Interviewer: The target is an HTH tetR-type domain-containing protein, or possibly one domain of it: MKVSREQMAENRHRILAEASRLFKDRGFDQVSVAEVMQAAGLTHGGFYGHFSSKSDLIAQTLEHALAGDSGVSRGFDAYLESYLSPRHRDRAATGCPTAALASDTRQQPAKSRTAMAAGLQAQIARITDSLSDQCSQDSRRAAIGSWSAMVGAMILARAVDDGALSDEILEQTRAWISKAQQP

The starting design is a 67-residue minibinder: LLAGLSPVDRQDLRAILQNYQQKRAENRRSGDSPDQRRRDAERDFRQFLQMLRDFLALAAAKLARQQ

Predicted starting complex, target first:
């Protein structure tokens, strides 16, 4: 049965959305292609009309999830506060793909690692622009340091069993980054 | 079968095999010419081998991480 180009595009978007959510929640290895297709409301055989393999799905999901505006355009301070928040910590499936998947991506083939690198470069550039009117090496260094600390804090805050420590990591890292950006 | 496959991996491998078996059954029942059926069978088998190759590459990488 032939599917229209519009239906194919819609189905592809549904698959990518469900894959992104499931991968961010459980990592790549704990999610089957069958689960993704079931969540998208599509037959398993329909997968091969869109993607050549699970590896291809992973790469395209990373490209999709890392694309677009991350919210930095509203200003770095507002972004930092929303990023290092209990709401973001507690909702990995709908949150930052970098914090959720960077570690899992190191074990993936080159296409997925290239997608992660492109997303990182774009995010670092956005944060660099948001930190000052100057596009200097100091602004880029601050962006790389701040983004690395934000991602690291989110990973750590999600990894610990102690709610008080988890909250402290988020709050103290946000405060530390805010102080480091002051002249 | 490969030792060390997780339940998730076994589910995906089974799906790859079932998809290929379904393609073979569809080809046997088609009203297409013998030449068209042969071309379709060759394409389907080549596609199956690619899916299997990609699957095994990920499985091998996963096993290497477990050492």
């Amino acid at each position: 049965m032939k599917v229209s180009r519009e239906q194919m595009a819609e189905n592809r978007h549904r698959i990518l959305a469900e894959a992104s959510r499931l991968f961010k929640d459980r990592g790549f290895d704990q999610v089957s292609v069958a689960e993704v297709m079931q969540a998208a409301g599509l037959t398993h055989g329909g997968f091969y009309g869109h993607f050549s393999s699970k590896s291809d799905l992973i790469a395209q999901t990373l490209e999709h999830a890392l694309a677009g505006d991350s919210g930095v355009s509203r200003g770095f301070d507002a972004y930092l506060e929303s990023y290092l928040s209990p709401r973001h910590r507690d909702r990995a499936a709908t949150g930052c793909p970098t914090a959720a998947l960077a570690s899992d991506t190191r074990q993936q083939p080159a296409k997925s690692r290239t997608a992660m690198a492109a997303g990182l470069q774009a995010q670092i550039a956005r944060i660099t622009d948001s930190l000052s009117d100057q596009c200097s090496q100091d602004s880029r260094r601050a962006a790389i340091g701040s983004w690395s600390a934000m991602v690291g804090a989110m990973i750590l805050a999600r990894a610990v069993d102690d709610g008080a420590l988890s909250d402290e990591i988020l709050e103290q890292t946000r405060a530390w980054i805010s102080k480091a950006q002051q002249p | 079968l490969l030792a060390g496959l997780s339940p998730v991996d076994r589910q995906d491998l089974r799906a790859i095999l079932q998809n290929y078996q379904q393609k073979r059954a569809e080809n046997r029942r088609s009203g297409d010419s013998p030449d068209q059926r042969r071309r379709d069978a060759e394409r389907d088998f080549r596609q199956f081998l690619q899916m299997l190759r990609d699957f095994l590459a990920l499985a091998a990488a996963k096993l290497a991480r477990q050492q």

How does it sit?

Designer: Its first helix lies along the target's Gln30 to Ala34, His44 and Tyr48. Its second meets the target's Tyr48, Ser53 to Ser55, Asp29 and Gln107. All structures and outcomes here are computed, with no binder made or tested.

Interviewer: What does Arg65Leu do in the binder?

Designer: Arg65, on the second helix, forms a salt bridge with the target's Asp29 and touches its Gln107. The modelled interface deteriorates, and no reliable pose emerges. Leucine cannot pair with a carboxylate, so the lost charge probably matters. The starting design remains our reference, the best so far.

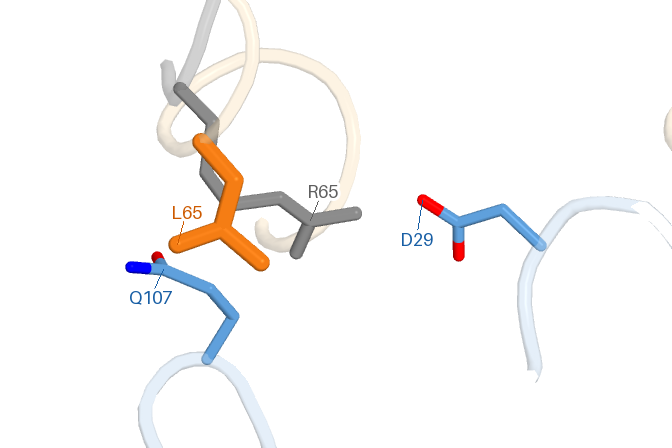
Arg65Leu is overlaid on the reference pose near target Asp29 and Gln107, with the old side chain gray, the new orange and target residues blue. These views use one predicted model apiece and draw its polar contacts as dashes; the description keeps to bonds found in a majority of the models.

Interviewer: And Ala15His + Met51Ile + Arg53Ala?

Designer: Ala15, on the first helix, touches target His44; Met51, on the second, touches target Tyr48; Arg53 has no lasting contact. The prediction is essentially unchanged, so the reference stays. His15 reaches the target's Val33, Phe47 and Tyr48, and Ile51 keeps the old contact, but Leu58 leaves target Lys54. There seems to be room for a ring at 15.

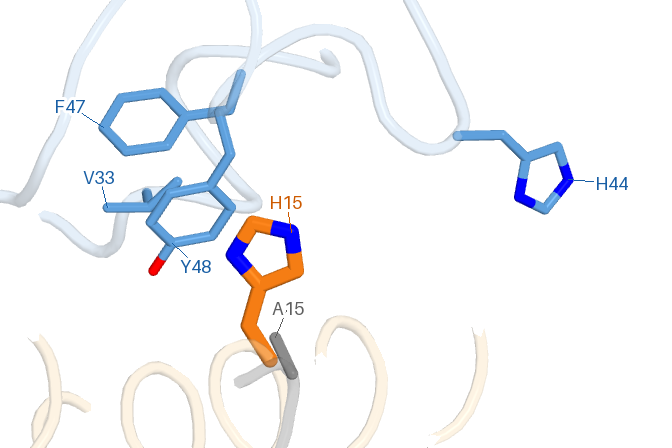
Ala15His is shown with target Val33, His44, Phe47 and Tyr48.

Interviewer: What about Val8Pro + Arg65Ala?

Designer: Val8 rests against the target's Gln30, Val31 and Ser32, while Arg65 bridges to its Asp29. This mutant is disfavored by the calculation and cannot be placed with confidence. Proline may disturb the first helix, though losing the arginine could be enough.

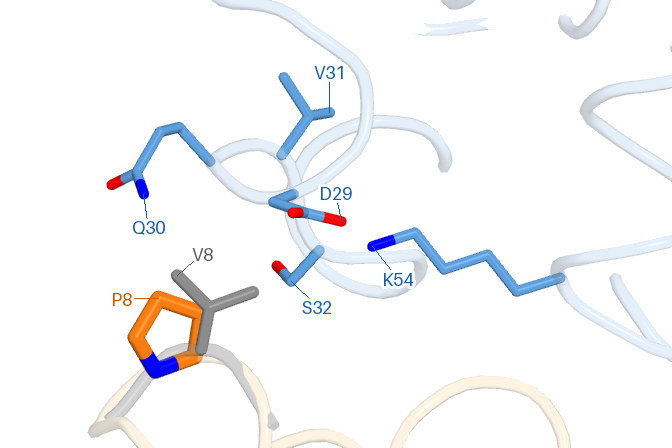
Val8Pro is overlaid on the reference pose near target Gln30, Val31 and Ser32.

Interviewer: How does Ile16Arg + Asp54Ser + Lys62Leu fare?

Designer: Ile16 grazes the target's Tyr48, Asp54 meets its Ser53, and Lys62 its Asp29. The result is a predicted loss, with no dependable pose. Removing a positive charge beside that aspartate may hurt, but the replacements cannot be separated.

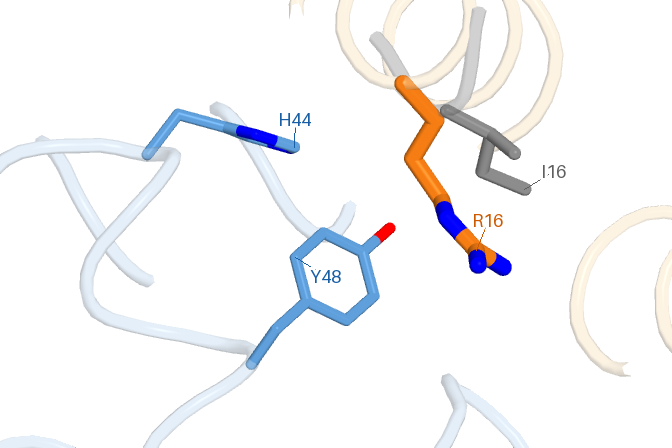
Ile16Arg is overlaid on the reference pose near target His44 and Tyr48.

Interviewer: What happens with Gln11Glu + Asn19Tyr?

Designer: Both are on the first helix. Gln11 hydrogen-bonds to the target's Ser32 and touches its Ala34; Asn19 touches its Tyr48. The modelled interface improves, and this becomes the reference. Glu11 keeps both neighbors without the hydrogen bond, while Tyr19 covers target Gly45 as well as Tyr48. Glycine leaves space that a broad ring could fill, although either replacement may contribute.

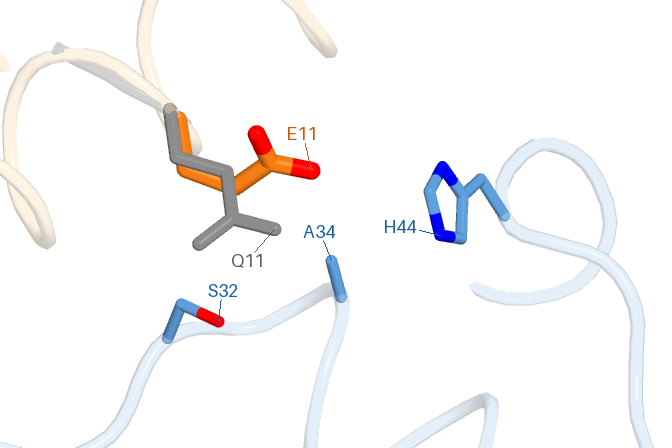
Gln11Glu is shown with target Ser32, Ala34 and His44.

Interviewer: And Asp12Tyr + Asp54Asn + Arg65Tyr?

Designer: In the reference, Asp12 lies against the target's Ser32 and Val33, hydrogen-bonds to the Val33 backbone and forms a salt bridge with its Lys54. The binder's Asp54 meets target Ser53, and Arg65 pairs with target Asp29. The predicted loss is large, leaving the placement uncertain. Neither tyrosine can make a salt bridge, which is a plausible cause.

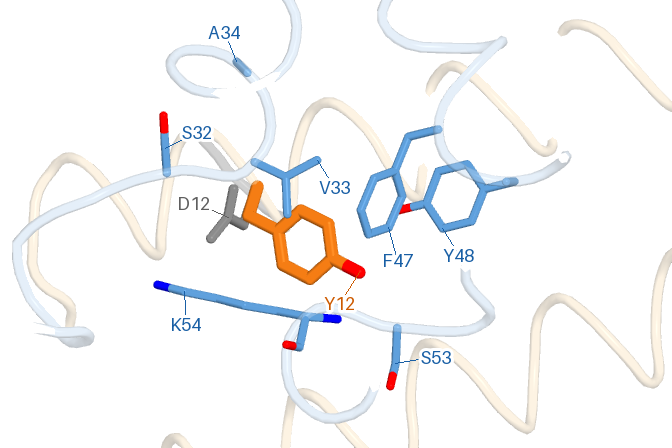
Asp12Tyr is overlaid on the reference pose near target Ser32, Val33 and Lys54.

Interviewer: What about Leu58Tyr + Lys62Glu?

Designer: Leu58 rests on the target's Lys54 and Ser55, and Lys62 on its Asp29. The calculation strongly disfavors the pair and finds no convincing pose. Glutamate may repel the aspartate, and tyrosine may crowd its site.

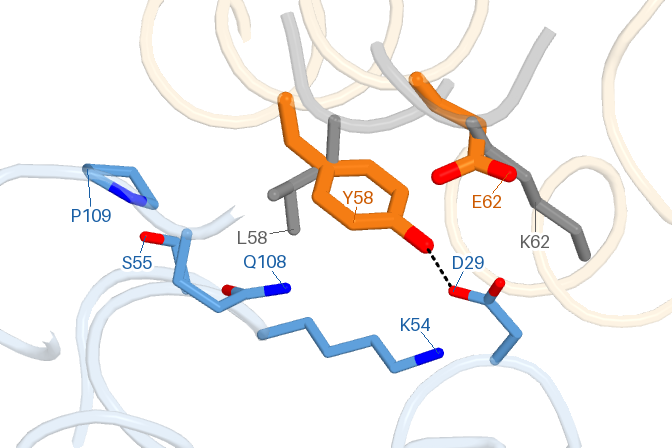
Leu58Tyr + Lys62Glu is shown with target Asp29, Lys54 and Ser55.

Interviewer: How does Val8Ala + Glu11Asp + Ile16Leu do?

Designer: Val8 covers target Gln30 to Ser32, Glu11 touches target Ser32 and Ala34, and Ile16 brushes target Tyr48. The modelled interface deteriorates sharply, with no settled pose. These look conservative, but shorter side chains at 8 and 11 may no longer reach the target.

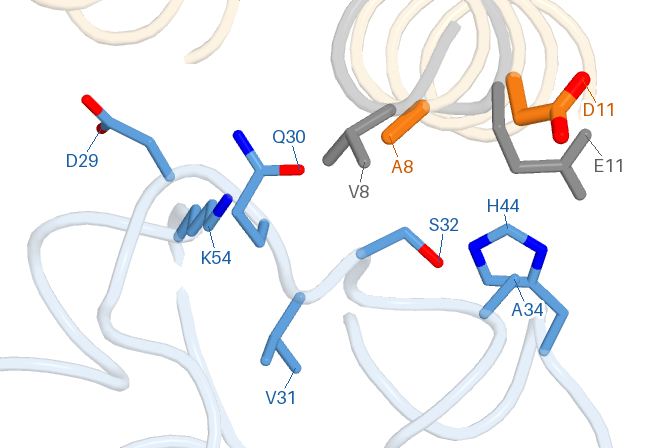
Val8Ala + Glu11Asp is shown with target Gln30, Val31, Ser32 and Ala34.

Interviewer: And Asp12Tyr + Met51Val + Arg65Gln?

Designer: Asp12 and Arg65 form their salt bridges, and Met51 touches target Tyr48. A large predicted loss follows, again without a trustworthy pose. Glutamine is polar but uncharged, so both bridges are again ruled out, which may explain it without isolating either.

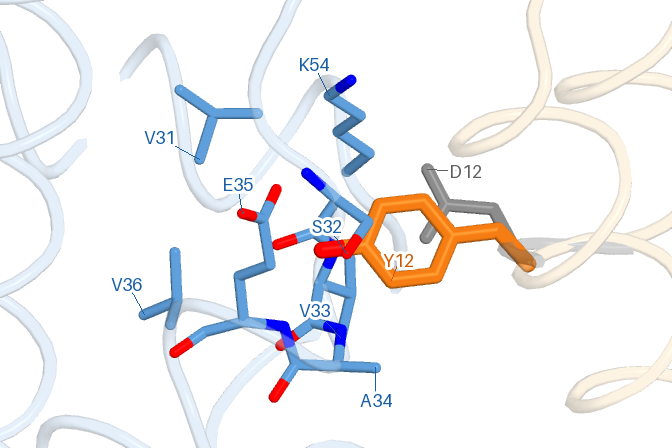
Asp12Tyr is overlaid on the reference pose near target Ser32, Val33 and Lys54.

Interviewer: What does Met51Phe do?

Designer: Met51 leans on target Tyr48. The predicted gain is large, making this the reference. The binder's Phe51 keeps that contact and adds target Ser52 and Ser53. Its Asp54 now hydrogen-bonds to target Ser55 and the backbone of target Lys54 and Ser55. Asp12 loses its packing against target Val33, and Leu58 against target Ser55. The rigid ring probably seats the second helix better.

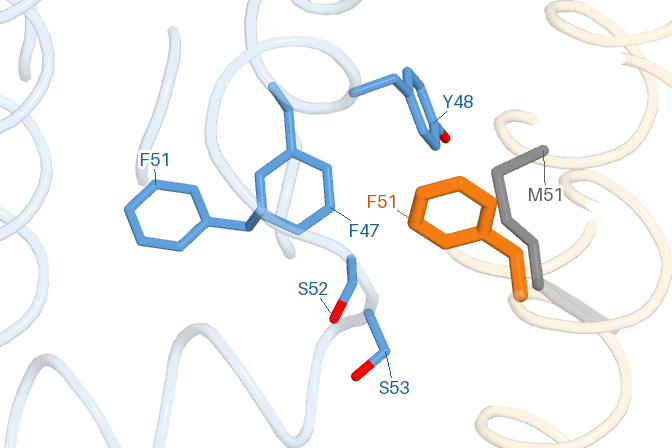
Met51Phe is shown with target Tyr48, Ser52 and Ser53.

Interviewer: What about Ala15Ile + Phe51Tyr?

Designer: Ala15 touches the target's His44, and the binder's Phe51 spans target Tyr48, Ser52 and Ser53. This mutant is heavily disfavored by the calculation. Ile15 adds target Val33 and Ala34, but Tyr51 loses target Ser53. Val8 leaves target Val31, Tyr19 leaves target Gly45, and Asp54 loses a backbone hydrogen bond. The branched isoleucine or the added hydroxyl may shift the helices.

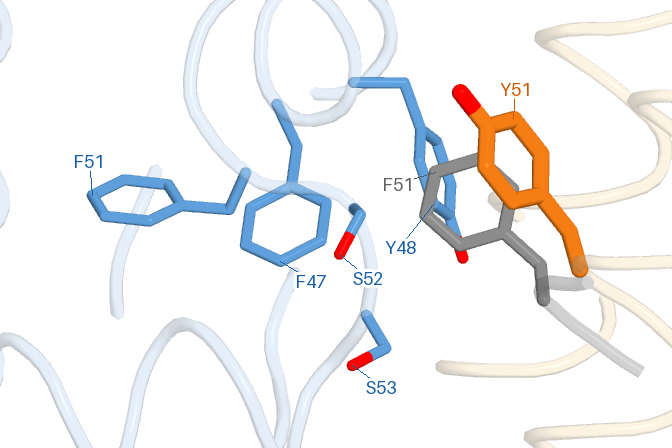
Phe51Tyr is shown with target Tyr48, Ser52 and Ser53.

Interviewer: How does Asp54Glu + Leu58Met + Arg65Leu fare?

Designer: The binder's Asp54 hydrogen-bonds to target Lys54 and Ser55, Leu58 touches that lysine, and Arg65 meets target Asp29 and Gln107. The modelled interface deteriorates markedly. Glu54 bonds to target Ser53 instead, Met58 finds no stable partner, and Leu65 keeps only target Gln107. Lys62 takes over the salt bridge, apparently without making up the difference. Glutamate may be too long for the aspartate's bonds.

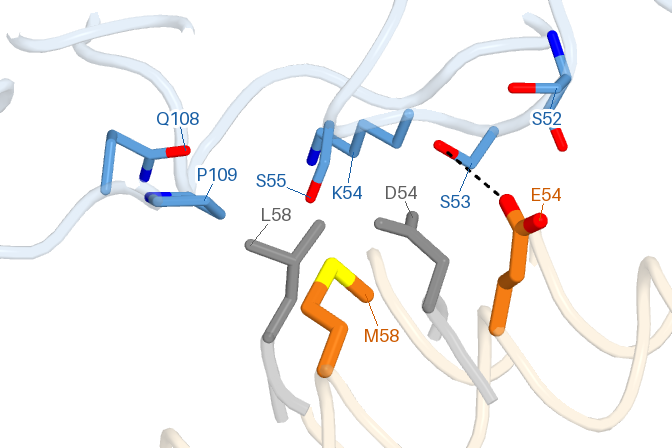
Asp54Glu + Leu58Met is shown with target Ser53, Lys54 and Ser55.

Interviewer: And Tyr19Ile + Ala61Ile?

Designer: Tyr19 covers target Gly45 and Tyr48, while Ala61, on the second helix, has no regular contact. The outcome is a large predicted loss. Ile19 keeps the same neighbors and Ile61 just reaches target Gln107. Glu11 and Lys62 gain polar contacts, but Asp54 loses its bonds to the target backbone. Isoleucine may cover the surface less well than a ring, though the contacts do not clearly explain so large a drop.

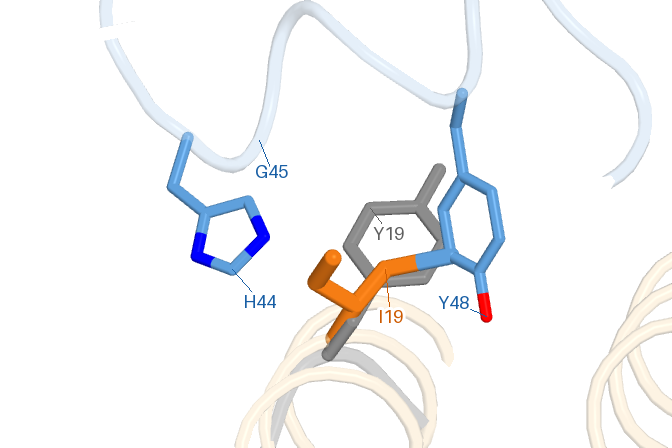
Tyr19Ile is shown with target His44, Gly45 and Tyr48.

Interviewer: What happens with Ala15Phe + Phe51Arg + Leu58Gln?

Designer: Ala15 touches the target's His44, the binder's Phe51 spans target Tyr48 to Ser53, and Leu58 meets target Lys54. The calculation favors this mutant, which becomes the reference. Phe15 nestles among the target's Val33, Ala34, Met37, His44, Phe47 and Tyr48. Arg51 keeps only target Tyr48, and Gln58 moves to target Pro109. Tyr19 gains target His44 and Lys62 bridges to target Asp29, while Asp54 loses its backbone bonds. Filling that largely hydrophobic hollow plausibly outweighs the losses, though Phe15 never appears as a lone replacement.

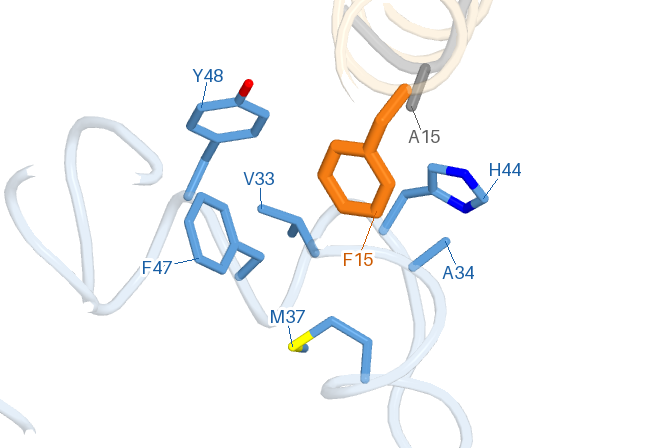
Ala15Phe is shown with target Val33, Ala34, Met37, His44, Phe47 and Tyr48.

Interviewer: What about Glu11Asn + Asp12Glu + Phe15Met?

Designer: Glu11 touches target Ser32 and Ala34, Asp12 holds the target's Val33 backbone and Lys54, and Phe15 fills the hollow. The modelled interface deteriorates greatly. Asn11 bonds to the backbone of target Ala34, but Glu12 trades the aspartate's interactions for packing and a backbone bond at target Lys54. Met15 misses target Met37 and Phe47, and Tyr19 leaves target His44. Shape seems to matter even when charge or hydrophobicity is preserved.

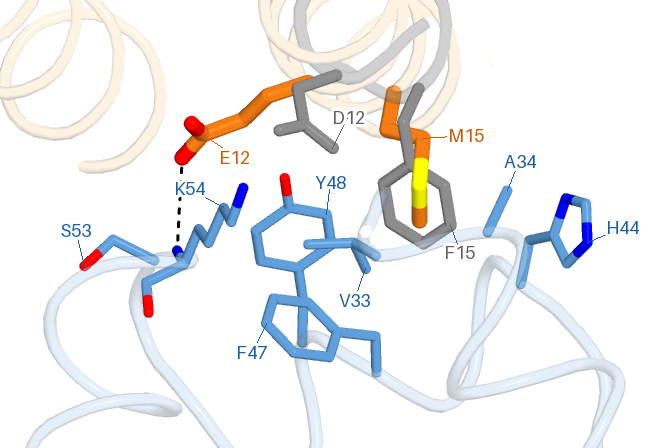
Phe15Met + Asp12Glu is shown with target Val33, His44, Phe47 and Lys54.

Interviewer: Which design comes out best?

Designer: The one carrying Gln11Glu + Ala15Phe + Asn19Tyr + Met51Arg + Leu58Gln, a large predicted gain over the start, with a confidently modelled interface: LLAGLSPVDREDLRFILQYYQQKRAENRRSGDSPDQRRRDAERDFRQFLQRLRDFLAQAAAKLARQQ

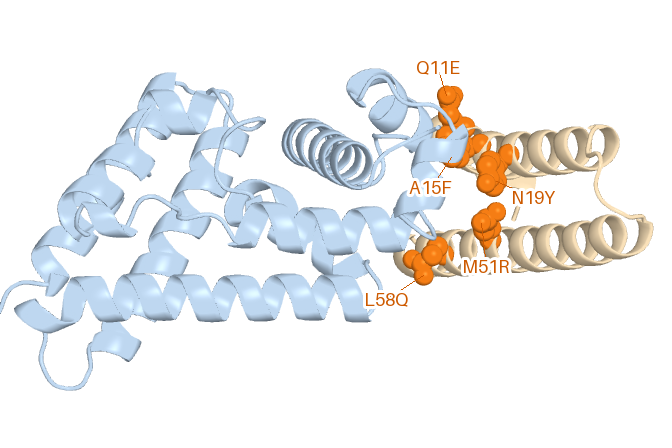
The final complex shows the target in pale blue, the binder in pale orange and side chains differing from the start as orange spheres.

Interviewer: What does this target want from a binder?

Designer: On the first helix, the predictions favor phenylalanine at 15, filling the hollow between target Val33 and Tyr48, and tyrosine at 19, over target His44 and Gly45. They also favor keeping Val8 and Glu11 around target Ser32, and the short, acidic Asp12 for the target's Val33 backbone and Lys54.

On the second helix, they favor positive side chains at 62 and 65. In the final model, Lys62 pairs with target Asp29 and Arg65 bonds to the backbone of target Gln107. Position 51 should cover target Tyr48: phenylalanine gives a predicted gain on its own, and arginine is accommodated alongside Phe15 and Gln58.

The calculation disfavors mutants that remove those positive charges, replace Asp12 or Asp54, shorten 8 and 11, or put non-aromatic side chains in place of Phe15 or Tyr19. Most of that evidence comes from combined replacements, so the warnings are less certain for any single position.